The target is a DUF1989 domain-containing protein from Chloroflexota.

Target sequence: MKERNFIFQDEVPYLMGGAWELLKGQYLRVLARHTVDFVAYNLRDLNERIDQPRTKTNQMKVFVTKGDVLYSNEDNVLLTIVEDTWRWRHDMQKGTCSRKRHETKFQGLSKNNTWGVEGSPSPWERWEDIPPRGCWENIAIAVERWGISPWDIPSPLNIFQNMRFDSESGQLWSDHQVLDDDEEDAFVEFKAEMDLLVAGANDLDGTAPFHIQIYDA

Starting minibinder sequence: DYYDDDDEEEFEKIMREILDDYSDDAELAGAELVDIRVYPFSDGSTFFVRAVYAYKDDDGEIRYAAAYAFIDRDADGDVDDAYAIDVRKYSD

Folding the sequences together gives this model.
Amino acid sequence: MKERNFIFQDEVPYLMGGAWELLKGQYLRVLARHTVDFVAYNLRDLNERIDQPRTKTNQMKVFVTKGDVLYSNEDNVLLTIVEDTWRWRHDMQKGTCSRKRHETKFQGLSKNNTWGVEGSPSPWERWEDIPPRGCWENIAIAVERWGISPWDIPSPLNIFQNMRFDSESGQLWSDHQVLDDDEEDAFVEFKAEMDLLVAGANDLDGTAPFHIQIYDA
Amino acid sequence: DYYDDDDEEEFEKIMREILDDYSDDAELAGAELVDIRVYPFSDGSTFFVRAVYAYKDDDGEIRYAAAYAFIDRDADGDVDDAYAIDVRKYSD
């Protein structure tokens, strides 16, 4: 069993995001009990970033886990998943949530489902209860200091989800995807295959923080 | 229609009001604008806006803070709504 040298850690509270530099050959753990929207950029050329369709197409699978890689919009490997303790399925079918998507769900204009229930109601009773930021806004704020436009935030790997789809109908479902209070946080560990800027946003599935840890080889 | 320089001055005033309303922090009362960026949505009426301010901390060091907001315009081009989504100081 390889030991890794701890370098850095951070905590991202509920409704927040963060961003970190990750050098080639370093390892990143993302630790949580519910969904984190995760993106990555080539630190040396921010036009190159994670790409959901190329990640799926180059590996001919819709769900990625230990042993799989994340591809860029230039068909290069950004990250390798080296460990994965999550018991369900990470997602690359959905984009980031956003304030506007939550507004459309609140207004009843979305067919987005939760727990296999089509058109499930928004969790907010009043307009004022809608959180001011979704994951798109939180990532935008987190990466802005690297000069990244909010229009250059790619669709994420949604870590710690429980997605299903029916290949005949094309229907998607989000099943229950929050760990019980007495369970330890799950984690996904990535190896950086180039120098990266990585970012994540805490999704609304629960209220726990998520954490990151960075290790050297 | 596209965002232009006259719109920038208007948004600078709005963001200053948002900073003043959002923060009770005395350090930010004297903050001065150093950058503003406006990201228009394709509808031509919704804007995601970031304003960066310089201020002096208690030790007299120059620090930076940002305000982030959505600004909406009505059909006549008048600002219809503006609300802060975050105000935060940059670390270090």

All structures and binding changes described here are computational predictions, not laboratory measurements.

## Trial 1: R88M

R88M replaces an arginine in the binder's fifth strand that rests against target I141 and lies near the like-charged target R133. The predicted effect on binding is likely neutral. Methionine only grazes I141, while binder Y39 and F48 gain contact with target E144, and binder A84 with target E137. Relief of charge repulsion may be offset by the looser fit at I141. The starting design remains the parent sequence.

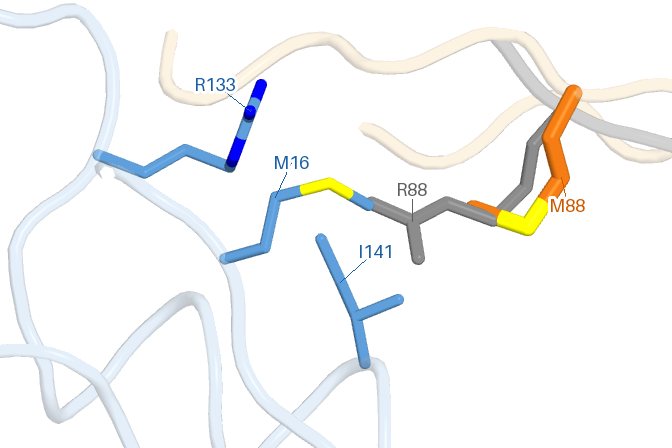
R88M with target M16, R133 and I141, showing the old side chain in gray, the new one in orange and target residues in blue. Only one of the repeated predictions is pictured each time, with dashes for its possible hydrogen bonds; the text counts only contacts that most of the models share.

## Trial 2: P40A

P40A changes a proline in the binder's first strand that makes only marginal contact with target W151. Against the parent sequence, the variant ties on predicted affinity. Alanine is equally peripheral, which may explain the tie. Binder Y39 and F48 pick up target E144 and binder F41 picks up target P150, while binder R88 leaves target I141. The mutation is not kept.

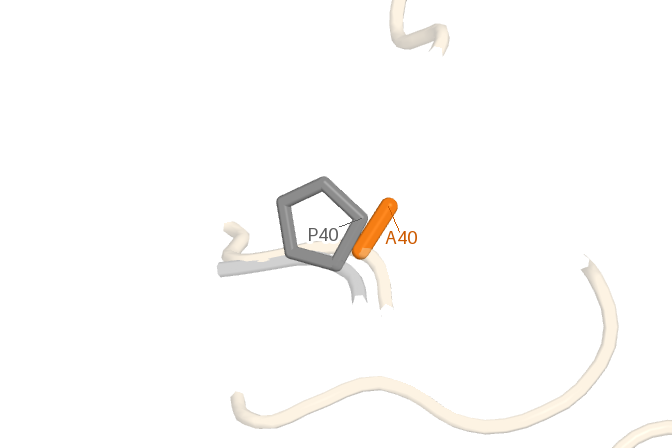
P40A, with the old binder laid onto the new pose and no target residue close enough to draw.

## Trial 3: F41G

F41G removes an aromatic side chain from a binder loop, where it lies against target W136 and W151. Adding this mutation is expected to make binding much tighter. Glycine merely brushes W151, but binder Y39 now hydrogen-bonds to the backbone of target E144 and contacts both E144 and target G147. Binder F70 loses contact with target E137.

Despite its hydrophobic contacts, the phenylalanine may have prevented the binder's first strand from settling against the target. Removing it appears to trade local packing for a better fit at Y39. The F41G variant becomes the parent sequence.

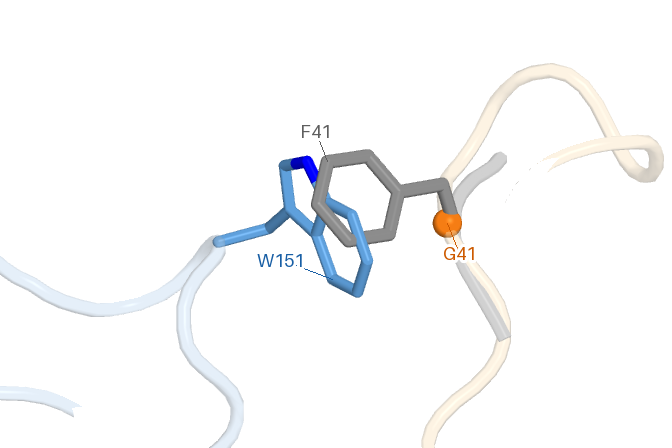
F41G with target W151, the old binder laid onto the new pose.

## Trial 4: I85P

I85P alters a binder loop residue whose backbone hydrogen-bonds to target R133 and which packs against target R133, E137 and I141. The computed binding outlook is likely positive. Proline keeps the hydrogen bond and gives up the packing, while binder F48 gains target I141 and E144, and binder Y68 also gains E144. Binder R88 is no longer close to the positive charge of R133.

The compact, conformationally restricted proline may let the aromatic residues on the binder's strands sit more closely against the target helix. I85P joins F41G in the parent sequence.

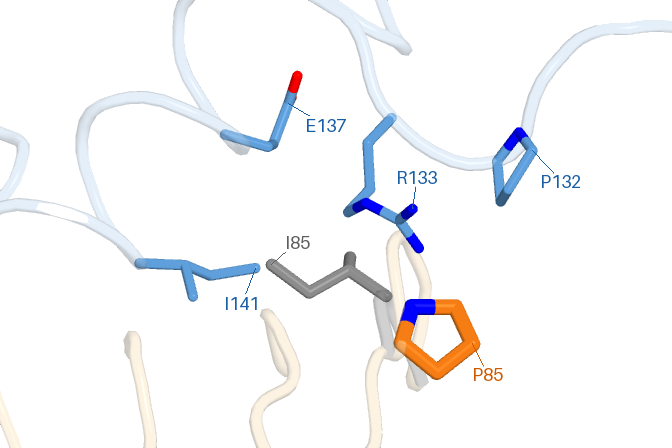
I85P with target P132, R133, E137 and I141.

## Trial 5: Y90F

Y90F removes the hydroxyl from a binder loop tyrosine, which hydrogen-bonds to target E144 in the starting design but has no stable target contact in the parent sequence. The variant ties on modelled affinity. Phenylalanine also makes no lasting contact, suggesting that the hydroxyl no longer serves the interface. The parent sequence is unchanged.

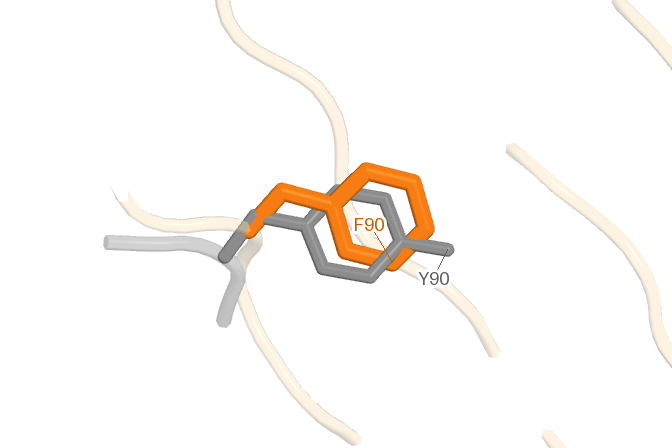
Y90F, with no target residue close enough to draw.

## Trial 6: P40A

P40A is now made in the F41G/I85P background, where binder P40 still only grazes target W151. Binding is expected to be no different. Alanine keeps the marginal contact, while binder F70 gains target A140 and binder A84 gains target R133. The proline ring at position 40 appears unimportant in both backgrounds, and the mutation is not carried forward.

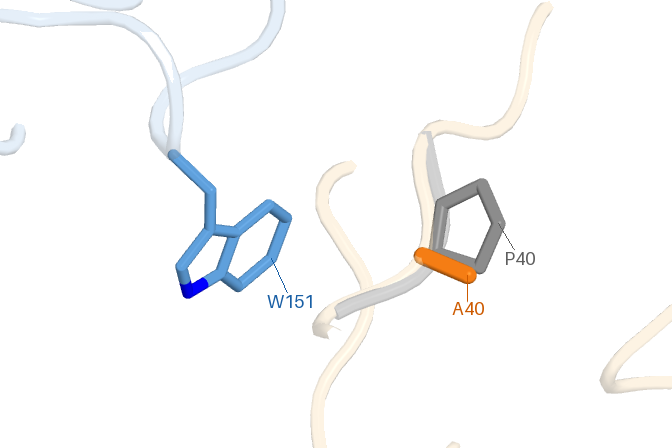
P40A with target W151.

## Trial 7: V52S

V52S puts a small polar residue in the binder's second strand, replacing a valine with no persistent target contact. The predicted outlook is likely neutral. Serine does not engage the target either, so the change in polarity probably falls outside the binding surface. Valine is retained.

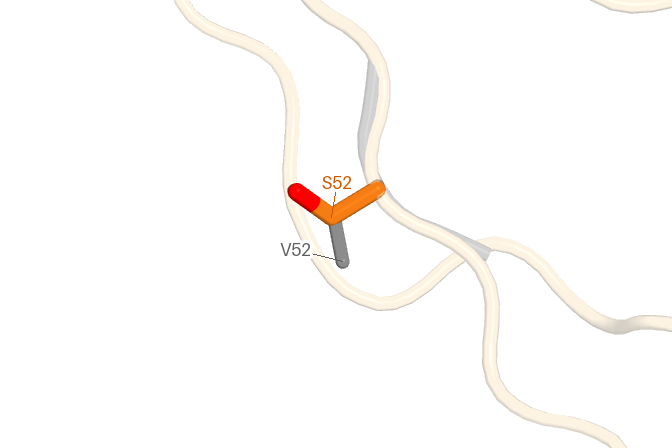
V52S, with no target residue near enough to show.

## Trial 8: E27K

E27K reverses the charge of a binder loop residue that has no regular partner on the target. The variant matches the parent sequence in computed affinity. Lysine finds no partner, although binder F70 gains contact with target A140 and binder A84 with target R133. The charge is probably too remote to matter, and the mutation is dropped.

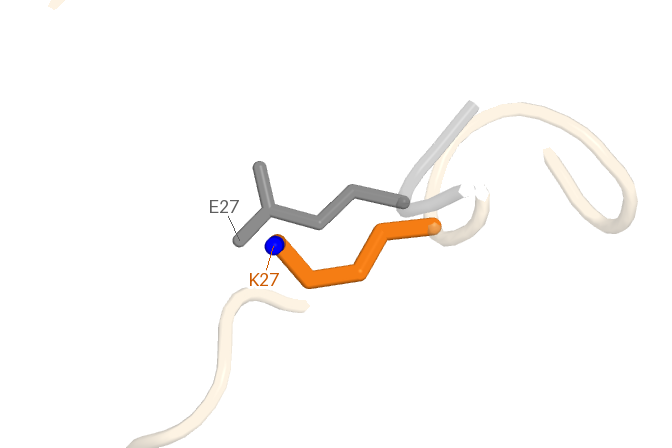
E27K, with no target residue close enough to draw.

## Trial 9: R50G

R50G removes a side chain from the binder's second strand that lies against target E144 and forms a salt bridge with it. The mutation is predicted to leave binding about the same. Glycine makes no stable contact, and binder Y39 loses its hydrogen bond to the E144 backbone.

Elsewhere, binder R88 hydrogen-bonds to the backbone of target G17, while target R145 gains packing from binder Y90 and a salt bridge from binder D92. These interactions may compensate for the losses. The parent sequence keeps R50.

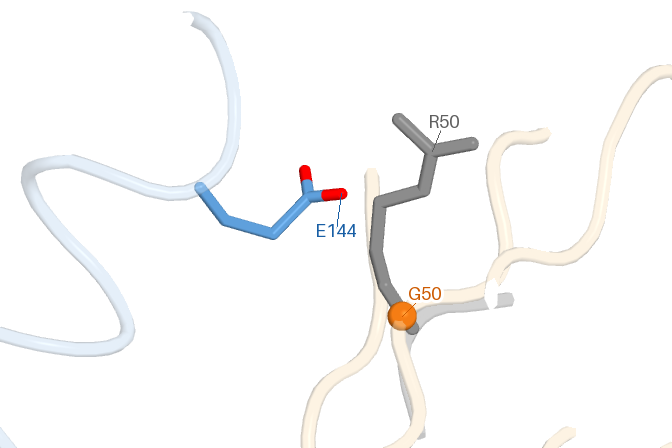
R50G with target E144.

## Trial 10: R50K

R50K exchanges the same binder arginine, paired with target E144, for another positively charged residue. The modelled effect on binding is likely neutral. Lysine reproduces both the packing and the salt bridge, suggesting that the pairing does not depend on arginine's guanidinium group. The parent sequence stays as it is.

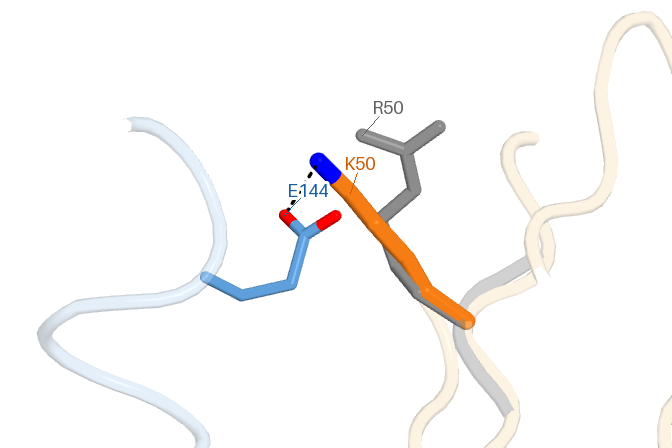
R50K with target E144.

## Trial 11: Y39N

Y39N shortens a residue in the binder's first strand. The tyrosine hydrogen-bonds to the side chain and backbone of target E144, and lies across that residue and the target loop of G147, I148, S149 and P150. Against the parent sequence, the variant loses on predicted affinity.

Asparagine retains only the contact with S149. Although capable of hydrogen bonding, it is probably too short to reach E144 and lacks the broad ring that covers the loop. Tyrosine is retained.

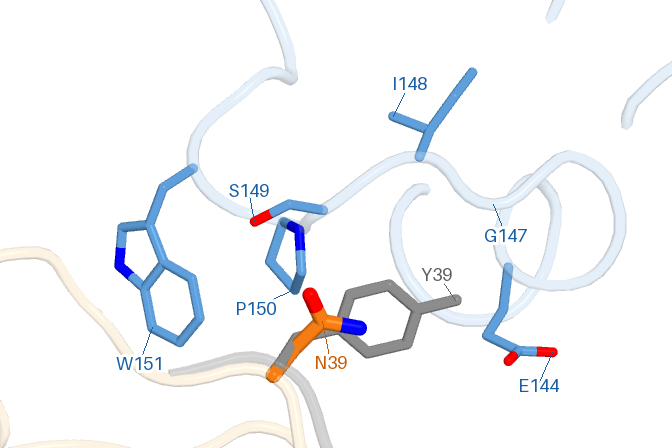
Y39N with target E144, G147, I148, S149, P150 and W151.

## Trial 12: R50Y

R50Y places an uncharged aromatic residue where the binder arginine forms its salt bridge with target E144. Adding this mutation is expected to weaken binding. Tyrosine still contacts E144 but cannot form the ion pair, and binder Y39 loses both its hydrogen bond to the E144 backbone and its contact with target I148.

Loss of charge alone is an unlikely explanation, because glycine is tolerated here. The ring may instead disturb Y39 without bringing the compensating contacts seen with R50G. The mutation is not kept.

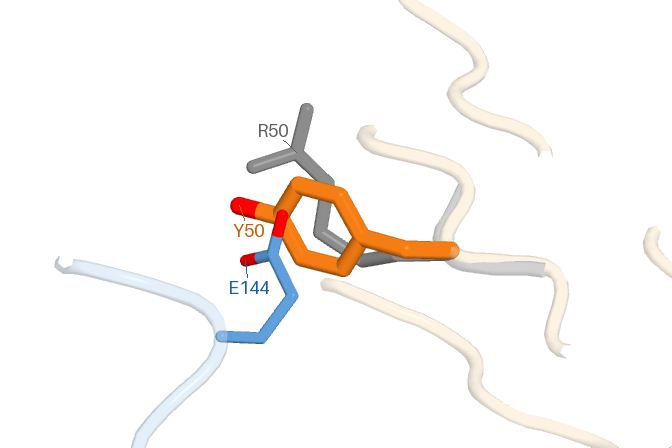
R50Y with target E144.

## Trial 13: D86S

D86S neutralizes an aspartate in the binder's fifth strand that forms a salt bridge with target R133 and contacts both R133 and target I141. The computed outlook is likely neutral. Serine stays against R133 but loses the salt bridge and the I141 contact. No new contact explains why these losses are tolerated, though a salt bridge can contribute little once the cost of shedding water is paid. Aspartate remains in the parent sequence.

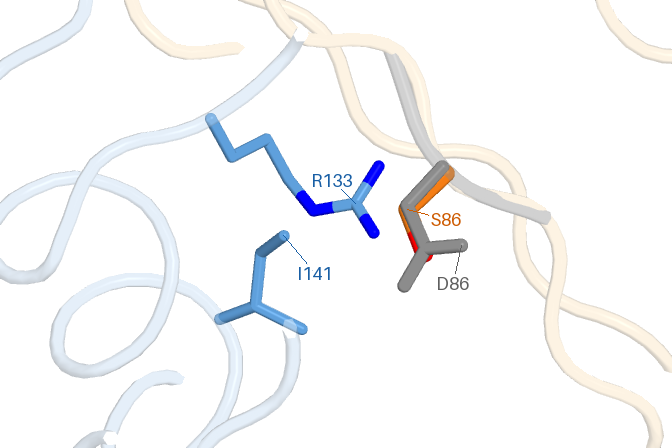
D86S with target R133 and I141.

## Trial 14: T46D

T46D introduces a negative charge in the binder's second strand, where threonine rests against target W151. The variant ties with the parent sequence on predicted affinity. Aspartate keeps that contact and forms no new salt bridge, so either small polar side chain seems adequate. The mutation is not carried forward.

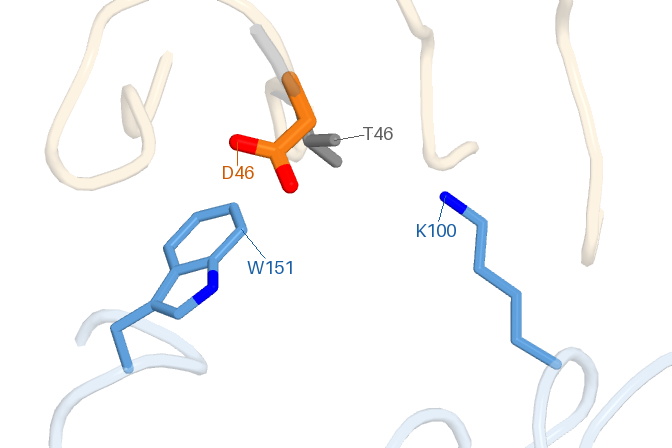
T46D with target K100 and W151.

## Trial 15: Y39R

Y39R substitutes a long, charged side chain for the binder tyrosine that hydrogen-bonds to target E144 and covers target G147 through P150. Binding is predicted to become weaker. Arginine hydrogen-bonds to the G147 backbone and contacts G147 and S149, but loses E144, I148 and P150 on the target. Binder A84 gains contact with target R133.

Together with Y39N, this suggests that neither length nor hydrogen-bonding capacity replaces a flat ring tipped with a hydroxyl. The parent sequence keeps Y39.

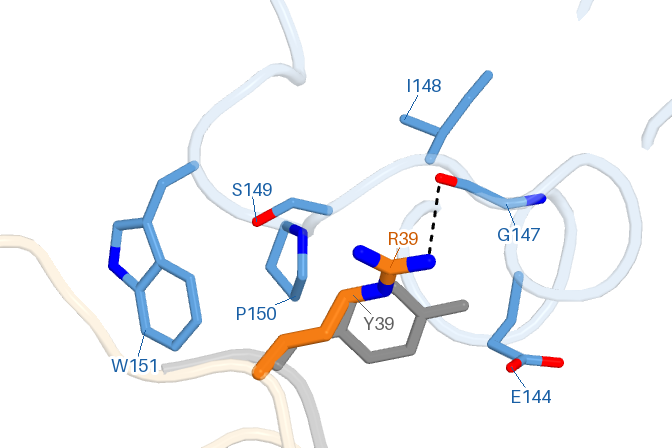
Y39R with target E144, G147, I148, S149, P150 and W151.

## Trial 16: G41K

G41K restores a side chain at the binder loop position where glycine only skims target W151. The predicted effect on binding is likely neutral. Lysine lies against W151 without altering other contacts. The earlier gain from F41G therefore probably reflects removal of the rigid phenyl ring more than a need for glycine, since a flexible side chain can be accommodated. Glycine is retained.

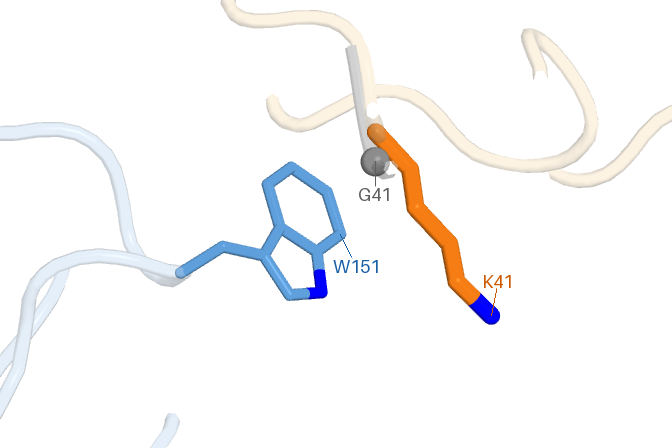
G41K with target W151.

## Trial 17: R88I

R88I places a branched hydrophobic residue in the binder's fifth strand, where arginine now makes only glancing contact with target M16, G17 and I141. The variant is level with the parent sequence in modelled affinity. Isoleucine just reaches I141, consistent with a peripheral position. Binder A84 gains target R133, binder D86 loses target I141, and binder Y39 loses its hydrogen bond to the backbone of target E144. As with R50G, that bond alone does not appear essential. The mutation is not kept.

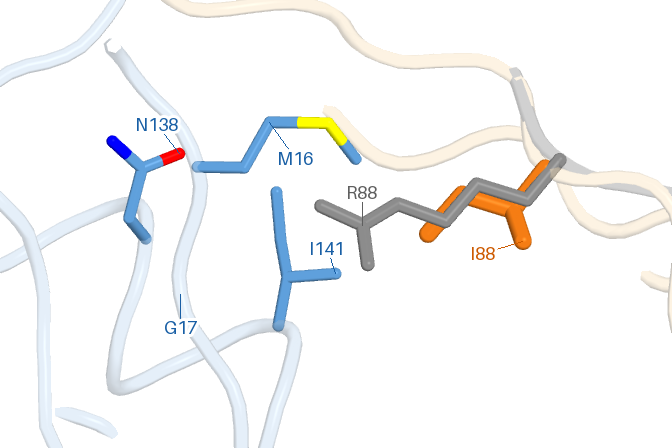
R88I with target M16, G17, N138 and I141.

## Trial 18: P85V

P85V replaces the binder loop proline, whose only target contact is a backbone hydrogen bond to R133. Adding this mutation is expected to make binding weaker. Valine keeps the bond and, like the original isoleucine, packs against target R133, E137 and I141. However, binder F48 loses target I141 and E144, and binder F70 loses target E137. Binder R88 contacts target M16 and again approaches the like-charged R133.

This largely reverses the changes seen with I85P, suggesting that a β-branched residue here gains local contacts at the expense of the wider interface. Proline is retained.

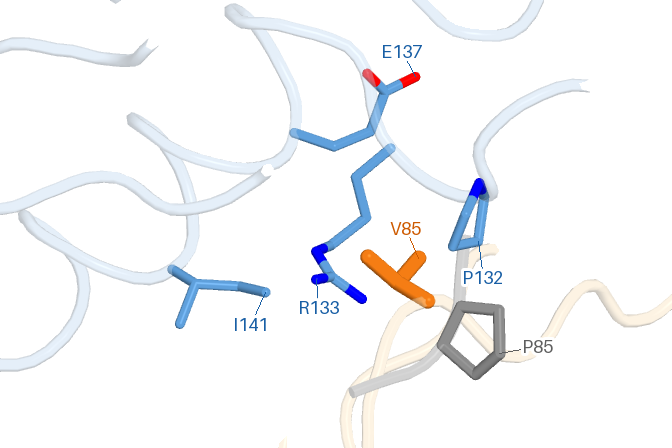
P85V with target P132, R133, E137 and I141.

## Final design and target preferences

The best design is F41G/I85P. It is predicted to bind far better than the starting design, and its interface is modelled with confidence.

Final sequence: DYYDDDDEEEFEKIMREILDDYSDDAELAGAELVDIRVYPGSDGSTFFVRAVYAYKDDDGEIRYAAAYAFIDRDADGDVDDAYAPDVRKYSD

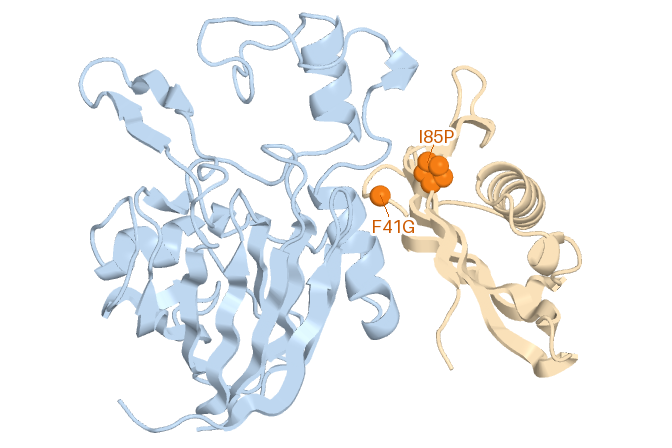
The final complex, with the target in pale blue, the binder in pale orange and the side chains that differ from the start as orange spheres.

The predictions favor a binder that presents an aromatic face to the target's helical residues from W136 to E144 and the following loop from G147 to W151. Binder Y39 is the best-supported anchor, with a ring that covers the loop and hydrogen bonds to target E144. Binder F48, Y68 and F70 extend this face. Around it, binder R37 pairs with target E144, binder D72 pairs with target K100, and binder Y83 rests on target R99 and K100. None of those six binder residues is mutated, so their importance is inferred from contacts alone.

Two binder loop positions appear to govern how well this face fits. The predictions favor glycine or a flexible lysine at position 41, and proline at position 85. Binder position 50 accepts arginine or lysine opposite target E144, or glycine with rearranged contacts. The substitutions tried at binder positions 27, 40, 46, 52, 86, 88 and 90 make little predicted difference.

The predictions disfavor asparagine or arginine at binder position 39, tyrosine at 50, phenylalanine at 41, and isoleucine or valine at 85. At 41 and 85, computed binding improves when a hydrophobic residue gives up direct packing, so a side chain is best judged by its effect on the whole interface as well as by its own contacts.